# Fitting a helical minibinder to a TusA family sulfurtransferase

The site on this TusA family sulfurtransferase mixes exposed hydrocarbon with charge. One helix carries valines and a leucine beside arginine and lysines, another sets methionine and alanines near a glutamate, and a cysteine-bearing loop adjoins them. A binder has to cover the nonpolar surface while leaving the polar groups either water or a partner.

Target sequence: MGEIRVDVRGETCPVPLVEMRKAVKKASPGDIIEIVGTHPASKKEIPMAAHALAIKIISDEQIGDEWKIILQR

Starting binder, 89 residues: SKEARRLKNAYALVYPQFESYFPKKIAKKAMKRFKKEVKKEGAKSGKDIMRIYKKVRKEAAKKHPKYAKRIKDEYDDEFEEILEAYMNQ

Co-folded model of the target and the binder:
């Protein structure tokens, strides 16, 4: 089981969403994808996209001005 | 309705793209134009939604060239794939 880390802090749309999609395509089944960012709109978009792609959301949290979303392929 | 839910979700994905490139007032106008075209064509596929989004984005950039350089079209293929997932589920 692998882990893919995606750092999109400072990036705005569409970059965080696209980088999440690219990580999902690269991941093997069961892999953990950790995404960290700062753009508020992307914190809403990424869970919606994960749902549409049938990707499991492990956690979704805000820490200060940063957010972290953990997905599992 | 299932079709209405798909469109609502697609709109939620598209609007932040306009707002990332254009000031809120311009982004809202572009989004209104986009929704009108989607309804006019009866668009139901992610490819159709993406095509209309790109058309409206281009129109907005021509009207407001100050913001045209912010457009990052190199991500269009990946964004289209996400739209397709929404409209095909």
């Amino acid at each position: 089981m692998g882990e893919i880390r995606v750092d999109v802090r400072g990036e705005t749309c569409p970059v965080p969403l696209v980088e999440m999609r690219k990580a999902v395509k690269k991941a093997s089944p069961g892999d953990i994808i950790e995404i960290v960012g700062t753009h508020p709109a992307s914190k809403k978009e990424i869970p919606m996209a994960a749902h549409a792609l049938a990707i499991k959301i492990i956690s979704d949290e805000q820490i200060g001005d940063e957010w972290k979303i953990i997905l599992q392929r | 309705s299932k079709e209405a839910r798909r469109l609502k979700n697609a709109y939620a994905l598209v609007y932040p793209q306009f707002e990332s490139y254009f000031p809120k007032k311009i982004a809202k106008k572009a989004m209104k134009r986009f929704k009108k075209e989607v309804k006019k064509e009866g668009a139901k596929s992610g490819k159709d939604i993406m095509r209309i989004y790109k058309k409206v984005r281009k129109e907005a950039a021509k009207k407001h060239p100050k913001y045209a350089k912010r457009i990052k079209d190199e991500y269009d293929d990946e964004f289209e794939e996400i739209l397709e997932a929404y409209m095909n589920q």

The binder meets the site mainly through its first and fifth helices. All structures and outcomes here come from computation, and none from experiment.

## Trial 1: Serine 20 to tryptophan

Changing serine 20 to tryptophan is predicted to impair binding severely. From the binder's first helix, serine rests against target Cys13 and hydrogen-bonds to its backbone. The variant cannot be placed reliably, but an indole probably overfills this space and forfeits the bond.

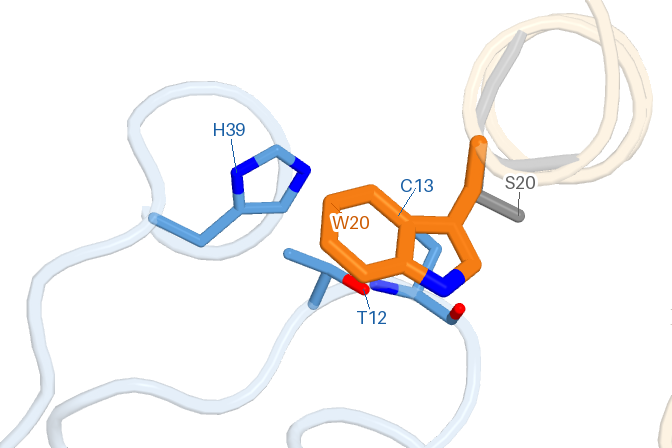
Serine 20 to tryptophan, overlaid on the earlier pose near target Thr12, Cys13 and His39, with the old side chain gray, the new orange and target residues blue. These views use one predicted model apiece and draw its polar contacts as dashes; only those that persist from model to model count as bonds in the text.

## Trial 2: Isoleucine 82 to leucine

Predicted binding weakens on changing isoleucine 82 to leucine. The isoleucine, in the fifth helix, lies against target Leu17 and Arg21. Leucine yields no dependable complex, and since the two are isomers, side-chain shape seems to matter.

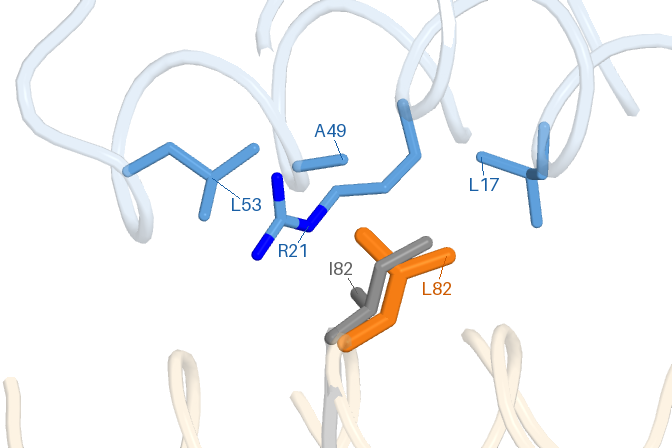
Isoleucine 82 to leucine, with target Leu17, Arg21, Ala49 and Leu53.

## Trial 3: Proline 16 to valine, glutamate 78 to aspartate

Together, proline 16 to valine and glutamate 78 to aspartate are predicted to impair binding. Proline touches target Ala41 and Glu45, while glutamate meets target Val18 and forms a salt bridge with Lys25. The variant's placement is uncertain, and either substitution could be responsible.

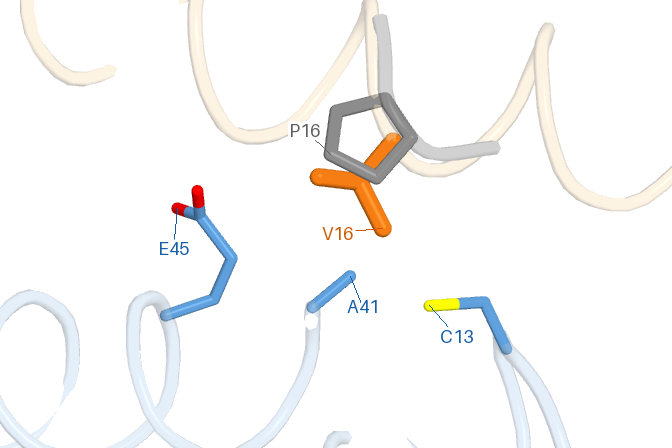
Proline 16 to valine, with target Cys13, Ala41 and Glu45.

## Trial 4: Serine 20 to aspartate

Serine 20 to aspartate is expected to impair binding. No trustworthy geometry emerges, but a carboxylate cannot donate a hydrogen bond as serine can, and may be costly to strip of water beside target Cys13.

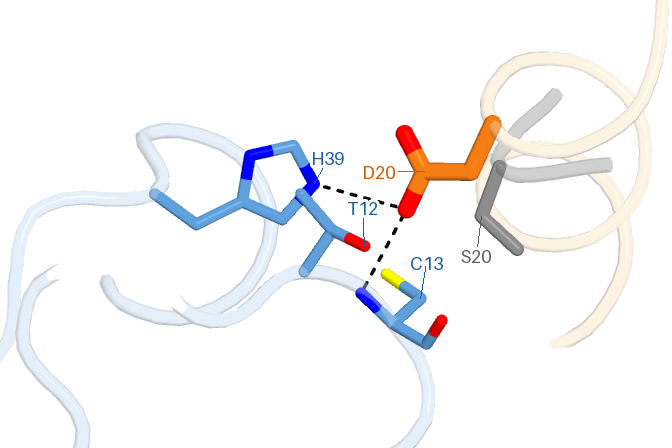
Serine 20 to aspartate, with target Thr12, Cys13 and His39.

## Trial 5: Isoleucine 82 to tryptophan

Enlarging isoleucine 82 to tryptophan impairs modelled binding. The new contacts are unresolved, though the space beside target Leu17 and Arg21 plausibly suits a compact, branched group better than a broad ring.

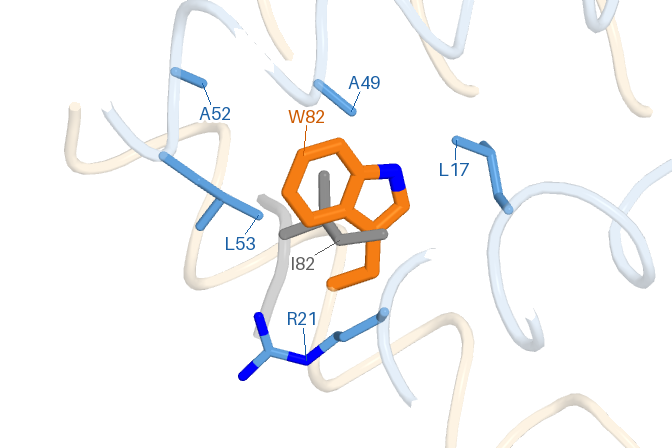
Isoleucine 82 to tryptophan, among target Leu17, Arg21, Ala49, Ala52 and Leu53.

## Trial 6: Alanine 85 to tyrosine, tyrosine 86 to leucine

Pairing alanine 85 to tyrosine with tyrosine 86 to leucine leaves predicted binding about the same. Where alanine grazes target Ala52 and Leu53, Tyr85 lies against Leu53 and Arg21 and hydrogen-bonds to the latter. Binder Leu86 keeps contact with target Ala52 but gives up tyrosine's packing and backbone hydrogen bonds at Met48 and Ala49. Gains and losses may cancel, and the starting sequence remains the working design.

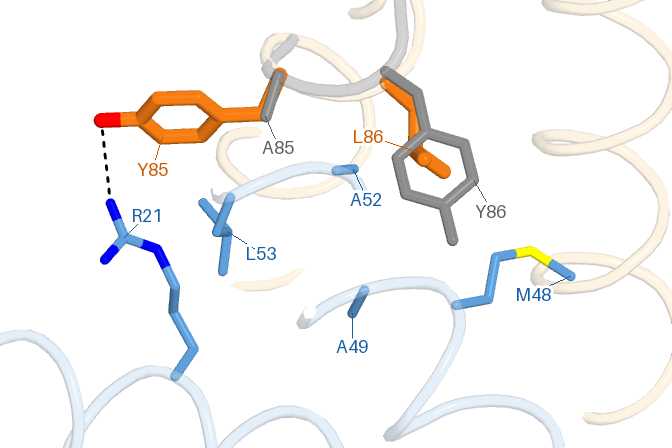
Alanine 85 to tyrosine and tyrosine 86 to leucine, with target Arg21, Met48, Ala49, Ala52 and Leu53.

## Trial 7: Proline 16 to arginine

Proline 16 to arginine is predicted to improve binding greatly. Arginine preserves the contacts with target Ala41 and Glu45 and adds a salt bridge to Glu45. Elsewhere, binder Leu13, Glu78 and Ala85 gain contact with target Leu17, Arg21 and Leu53, respectively, while binder Ala12 and Gln17 lose contacts. The benefit may come from the charge pair, the wider resettling or both. Arg16 enters the working design.

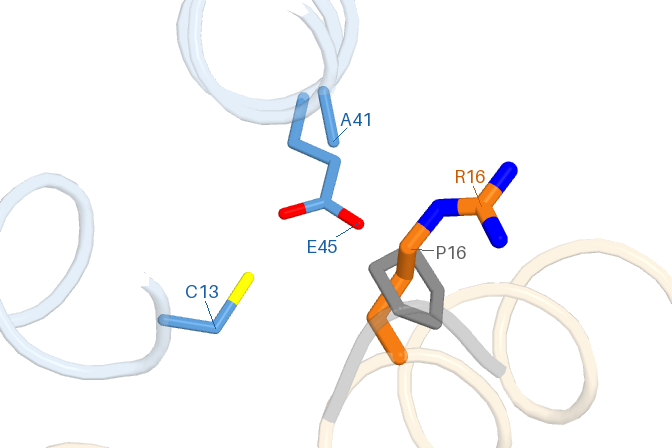
Proline 16 to arginine, with target Cys13, Ala41 and Glu45.

## Trial 8: Glutamate 78 to lysine

A large predicted loss of binding follows from changing glutamate 78 to lysine. In the working design, glutamate sits against target Val18, Arg21 and Lys22. The variant has no reliable placement, but repulsion from this basic patch is a likely cause.

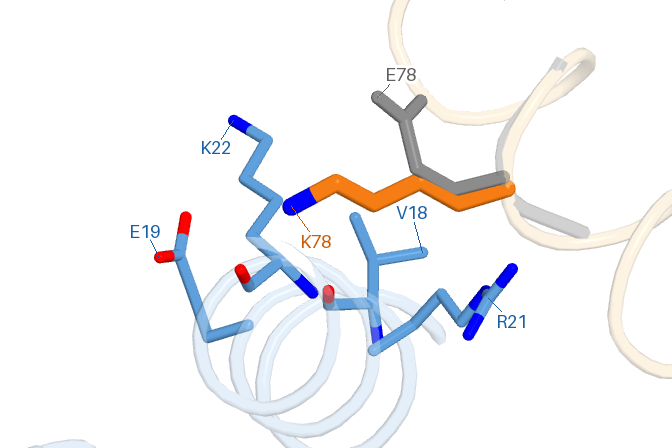
Glutamate 78 to lysine, overlaid on the earlier pose near target Val18, Glu19, Arg21 and Lys22.

## Trial 9: Glutamate 81 to aspartate, tyrosine 86 to isoleucine

Glutamate 81 to aspartate with tyrosine 86 to isoleucine is predicted to improve binding. Aspartate keeps the salt bridge to target Arg21 but loses that to Lys25, and isoleucine retains target Ala52 while leaving Met48 and Ala49. Compensation may come from binder Leu13, now reaching Met48, and binder Glu78, now pairing with Lys25. Both substitutions are carried forward, their separate effects unknown.

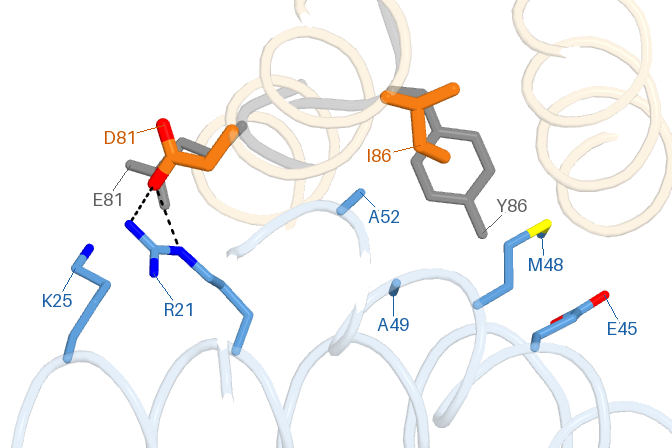
Glutamate 81 to aspartate and tyrosine 86 to isoleucine, with target Arg21, Lys25, Met48, Ala49 and Ala52.

## Trial 10: Arginine 16 to proline

Returning arginine 16 to proline makes little difference to computed binding. The salt bridge to target Glu45 disappears, but proline touches Ala41 and Glu45, binder Ser20 regains its bond to the target Cys13 backbone, and binder Ile86 reaches target Met48. Arginine's advantage thus appears to depend on the surrounding sequence. The working design keeps Arg16.

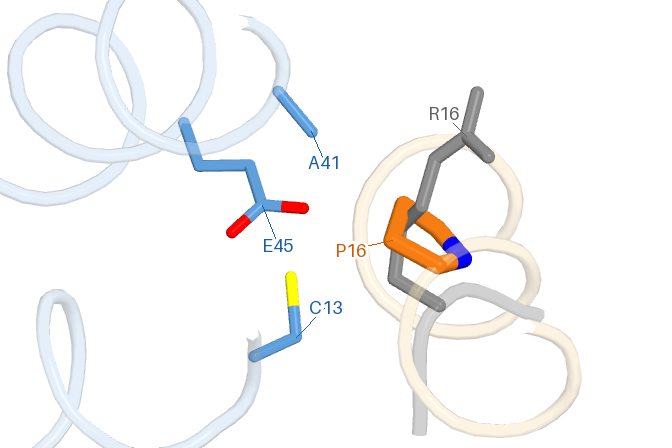
Arginine 16 to proline, with target Cys13, Ala41 and Glu45.

## Trial 11: Arginine 16 to proline, glutamate 41 to glutamine, aspartate 73 to serine, aspartate 81 to glutamate

In combination, arginine 16 to proline, glutamate 41 to glutamine, aspartate 73 to serine and aspartate 81 to glutamate are predicted to improve binding. Proline stays against target Cys13 and Glu45 without the salt bridge, and Glu81 pairs with target Lys25 as well as Arg21. Binder Ala12, Gln17 and Ser20 recover earlier interactions, while binder positions 41 and 73 make no lasting contact before or after. Proline alone is neutral in trial 10, so the others probably contribute, though none can be singled out. All four are kept.

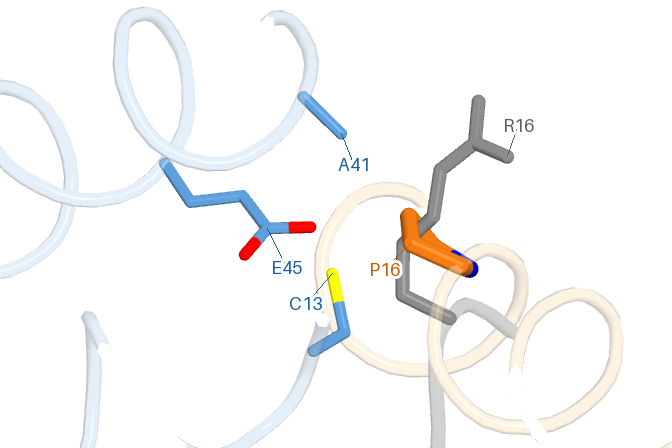
Arginine 16 to proline in the combined variant, with target Cys13, Ala41 and Glu45.

## Trial 12: Glutamate 3 to leucine, arginine 51 to lysine, alanine 60 to valine, isoleucine 86 to valine

Glutamate 3 to leucine, arginine 51 to lysine, alanine 60 to valine and isoleucine 86 to valine leave predicted binding essentially level. The first three positions do not steadily engage the target. Isoleucine 86 covers target Met48 and Ala52, whereas valine only brushes Ala52, at no evident net cost. The set is not adopted.

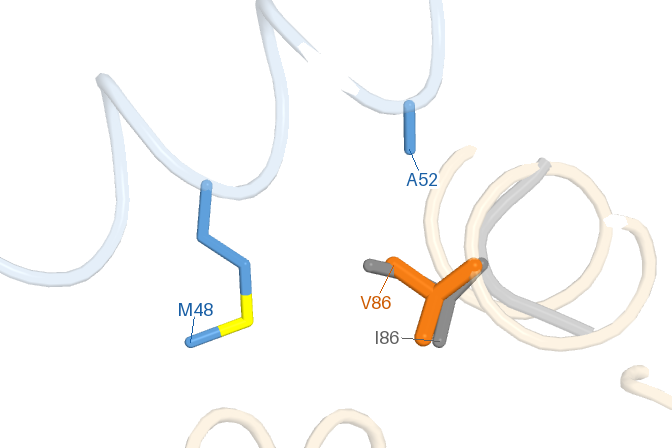
Isoleucine 86 to valine, with target Met48 and Ala52.

## Trial 13: Tyrosine 21 to valine

Tyrosine 21 to valine is predicted to impair binding. Tyrosine leans on target Pro14, while valine makes no persistent contact. Aromatic rings pair well with proline, and valine is probably too short to reach.

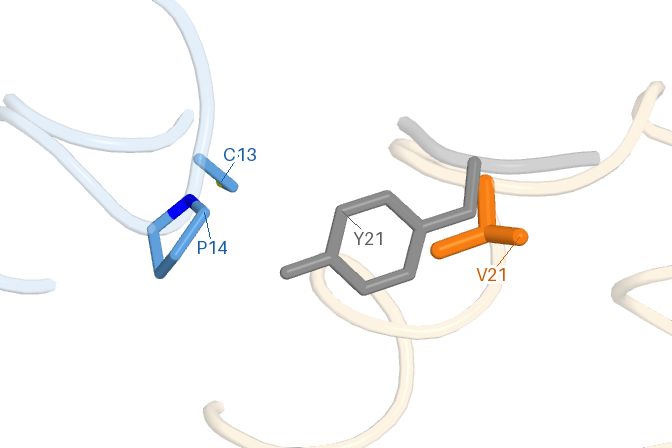
Tyrosine 21 to valine, with target Cys13 and Pro14.

## Trial 14: Proline 16 to alanine, lysine 72 to histidine, isoleucine 82 to alanine, isoleucine 86 to valine

Changing proline 16 to alanine, lysine 72 to histidine, isoleucine 82 to alanine and isoleucine 86 to valine sharply impairs modelled binding. Beforehand, Pro16 meets target Cys13 and Glu45, and the loop residue Lys72 meets target Pro14 and Val15. The isoleucines span target Leu17, Arg21, Met48, Ala49 and Ala52. No credible arrangement survives, perhaps because so much nonpolar surface goes at once, and the blame cannot be divided.

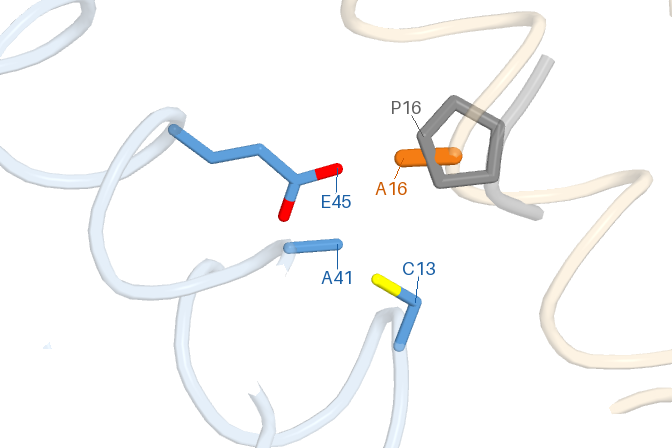
Proline 16 to alanine, with target Cys13, Ala41 and Glu45.

## Trial 15: Alanine 12 to arginine

Alanine 12 to arginine has no appreciable effect on predicted binding. Either residue touches target Met48, and the added charge forms no salt bridge. Alanine stays.

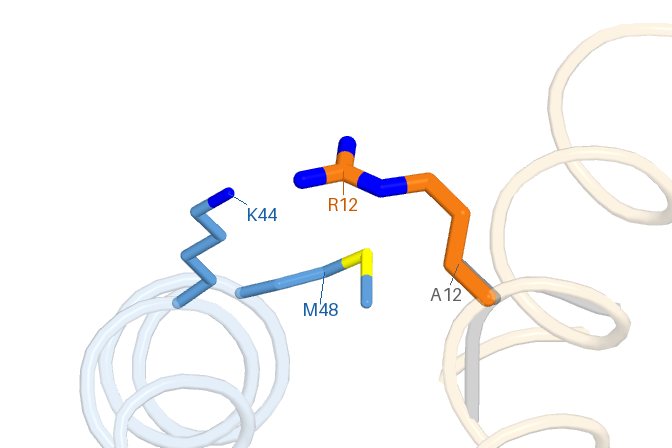
Alanine 12 to arginine, with target Lys44 and Met48.

## Trial 16: Glutamate 78 to glycine

Glutamate 78 to glycine is predicted to improve binding. Glutamate's contacts with target Val18, Arg21 and Lys22 dwindle to a faint touch on Val18. New hydrogen bonds join binder Ser20 to target Thr12 and binder Tyr75 to target Glu19. Although glycine usually destabilizes helices, removing the side chain may let the surfaces settle together differently. The substitution is kept.

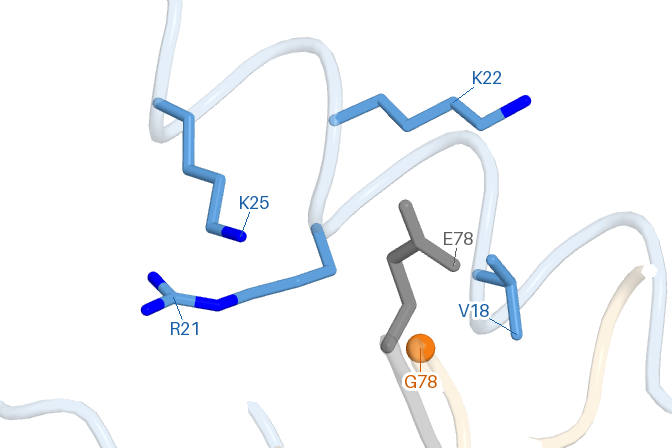
Glutamate 78 to glycine, with target Val18, Arg21, Lys22 and Lys25.

## The resulting design

The best design overall is predicted to bind far better than the start, with a confidently modelled interface. Its net substitutions are glutamate 41 to glutamine, aspartate 73 to serine, glutamate 78 to glycine and tyrosine 86 to isoleucine.

Final sequence: SKEARRLKNAYALVYPQFESYFPKKIAKKAMKRFKKEVKKQGAKSGKDIMRIYKKVRKEAAKKHPKYAKRIKSEYDDGFEEILEAIMNQ

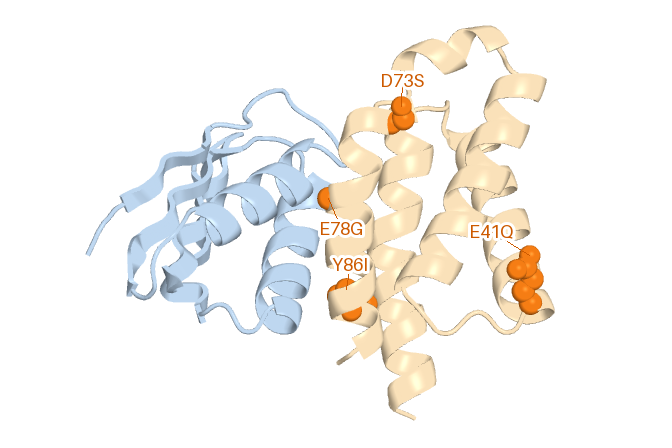
The final complex, with the target pale blue, the binder pale orange and side chains that differ from the start as orange spheres.

## What this target wants from a binder

At the target's loop, the predictions favor a small hydroxyl at binder position 20, beside Thr12 and Cys13, and tyrosine over valine at 21, against Pro14. Over target Leu17 and Arg21, they favor isoleucine at 82. Binder Leu13, Tyr75 and Phe79 add nonpolar cover, though no trial varies them.

Facing the basic patch, either acid at binder position 81 pairs with target Arg21, while position 78 does best as glycine. Position 16 accepts proline or arginine beside target Glu45, with arginine's benefit depending on context. Positions 12 and 86, near target Met48, appear more tolerant.

The predictions argue against bulk or negative charge at 20, leucine or tryptophan at 82, lysine at 78, and trimming several nonpolar contacts together.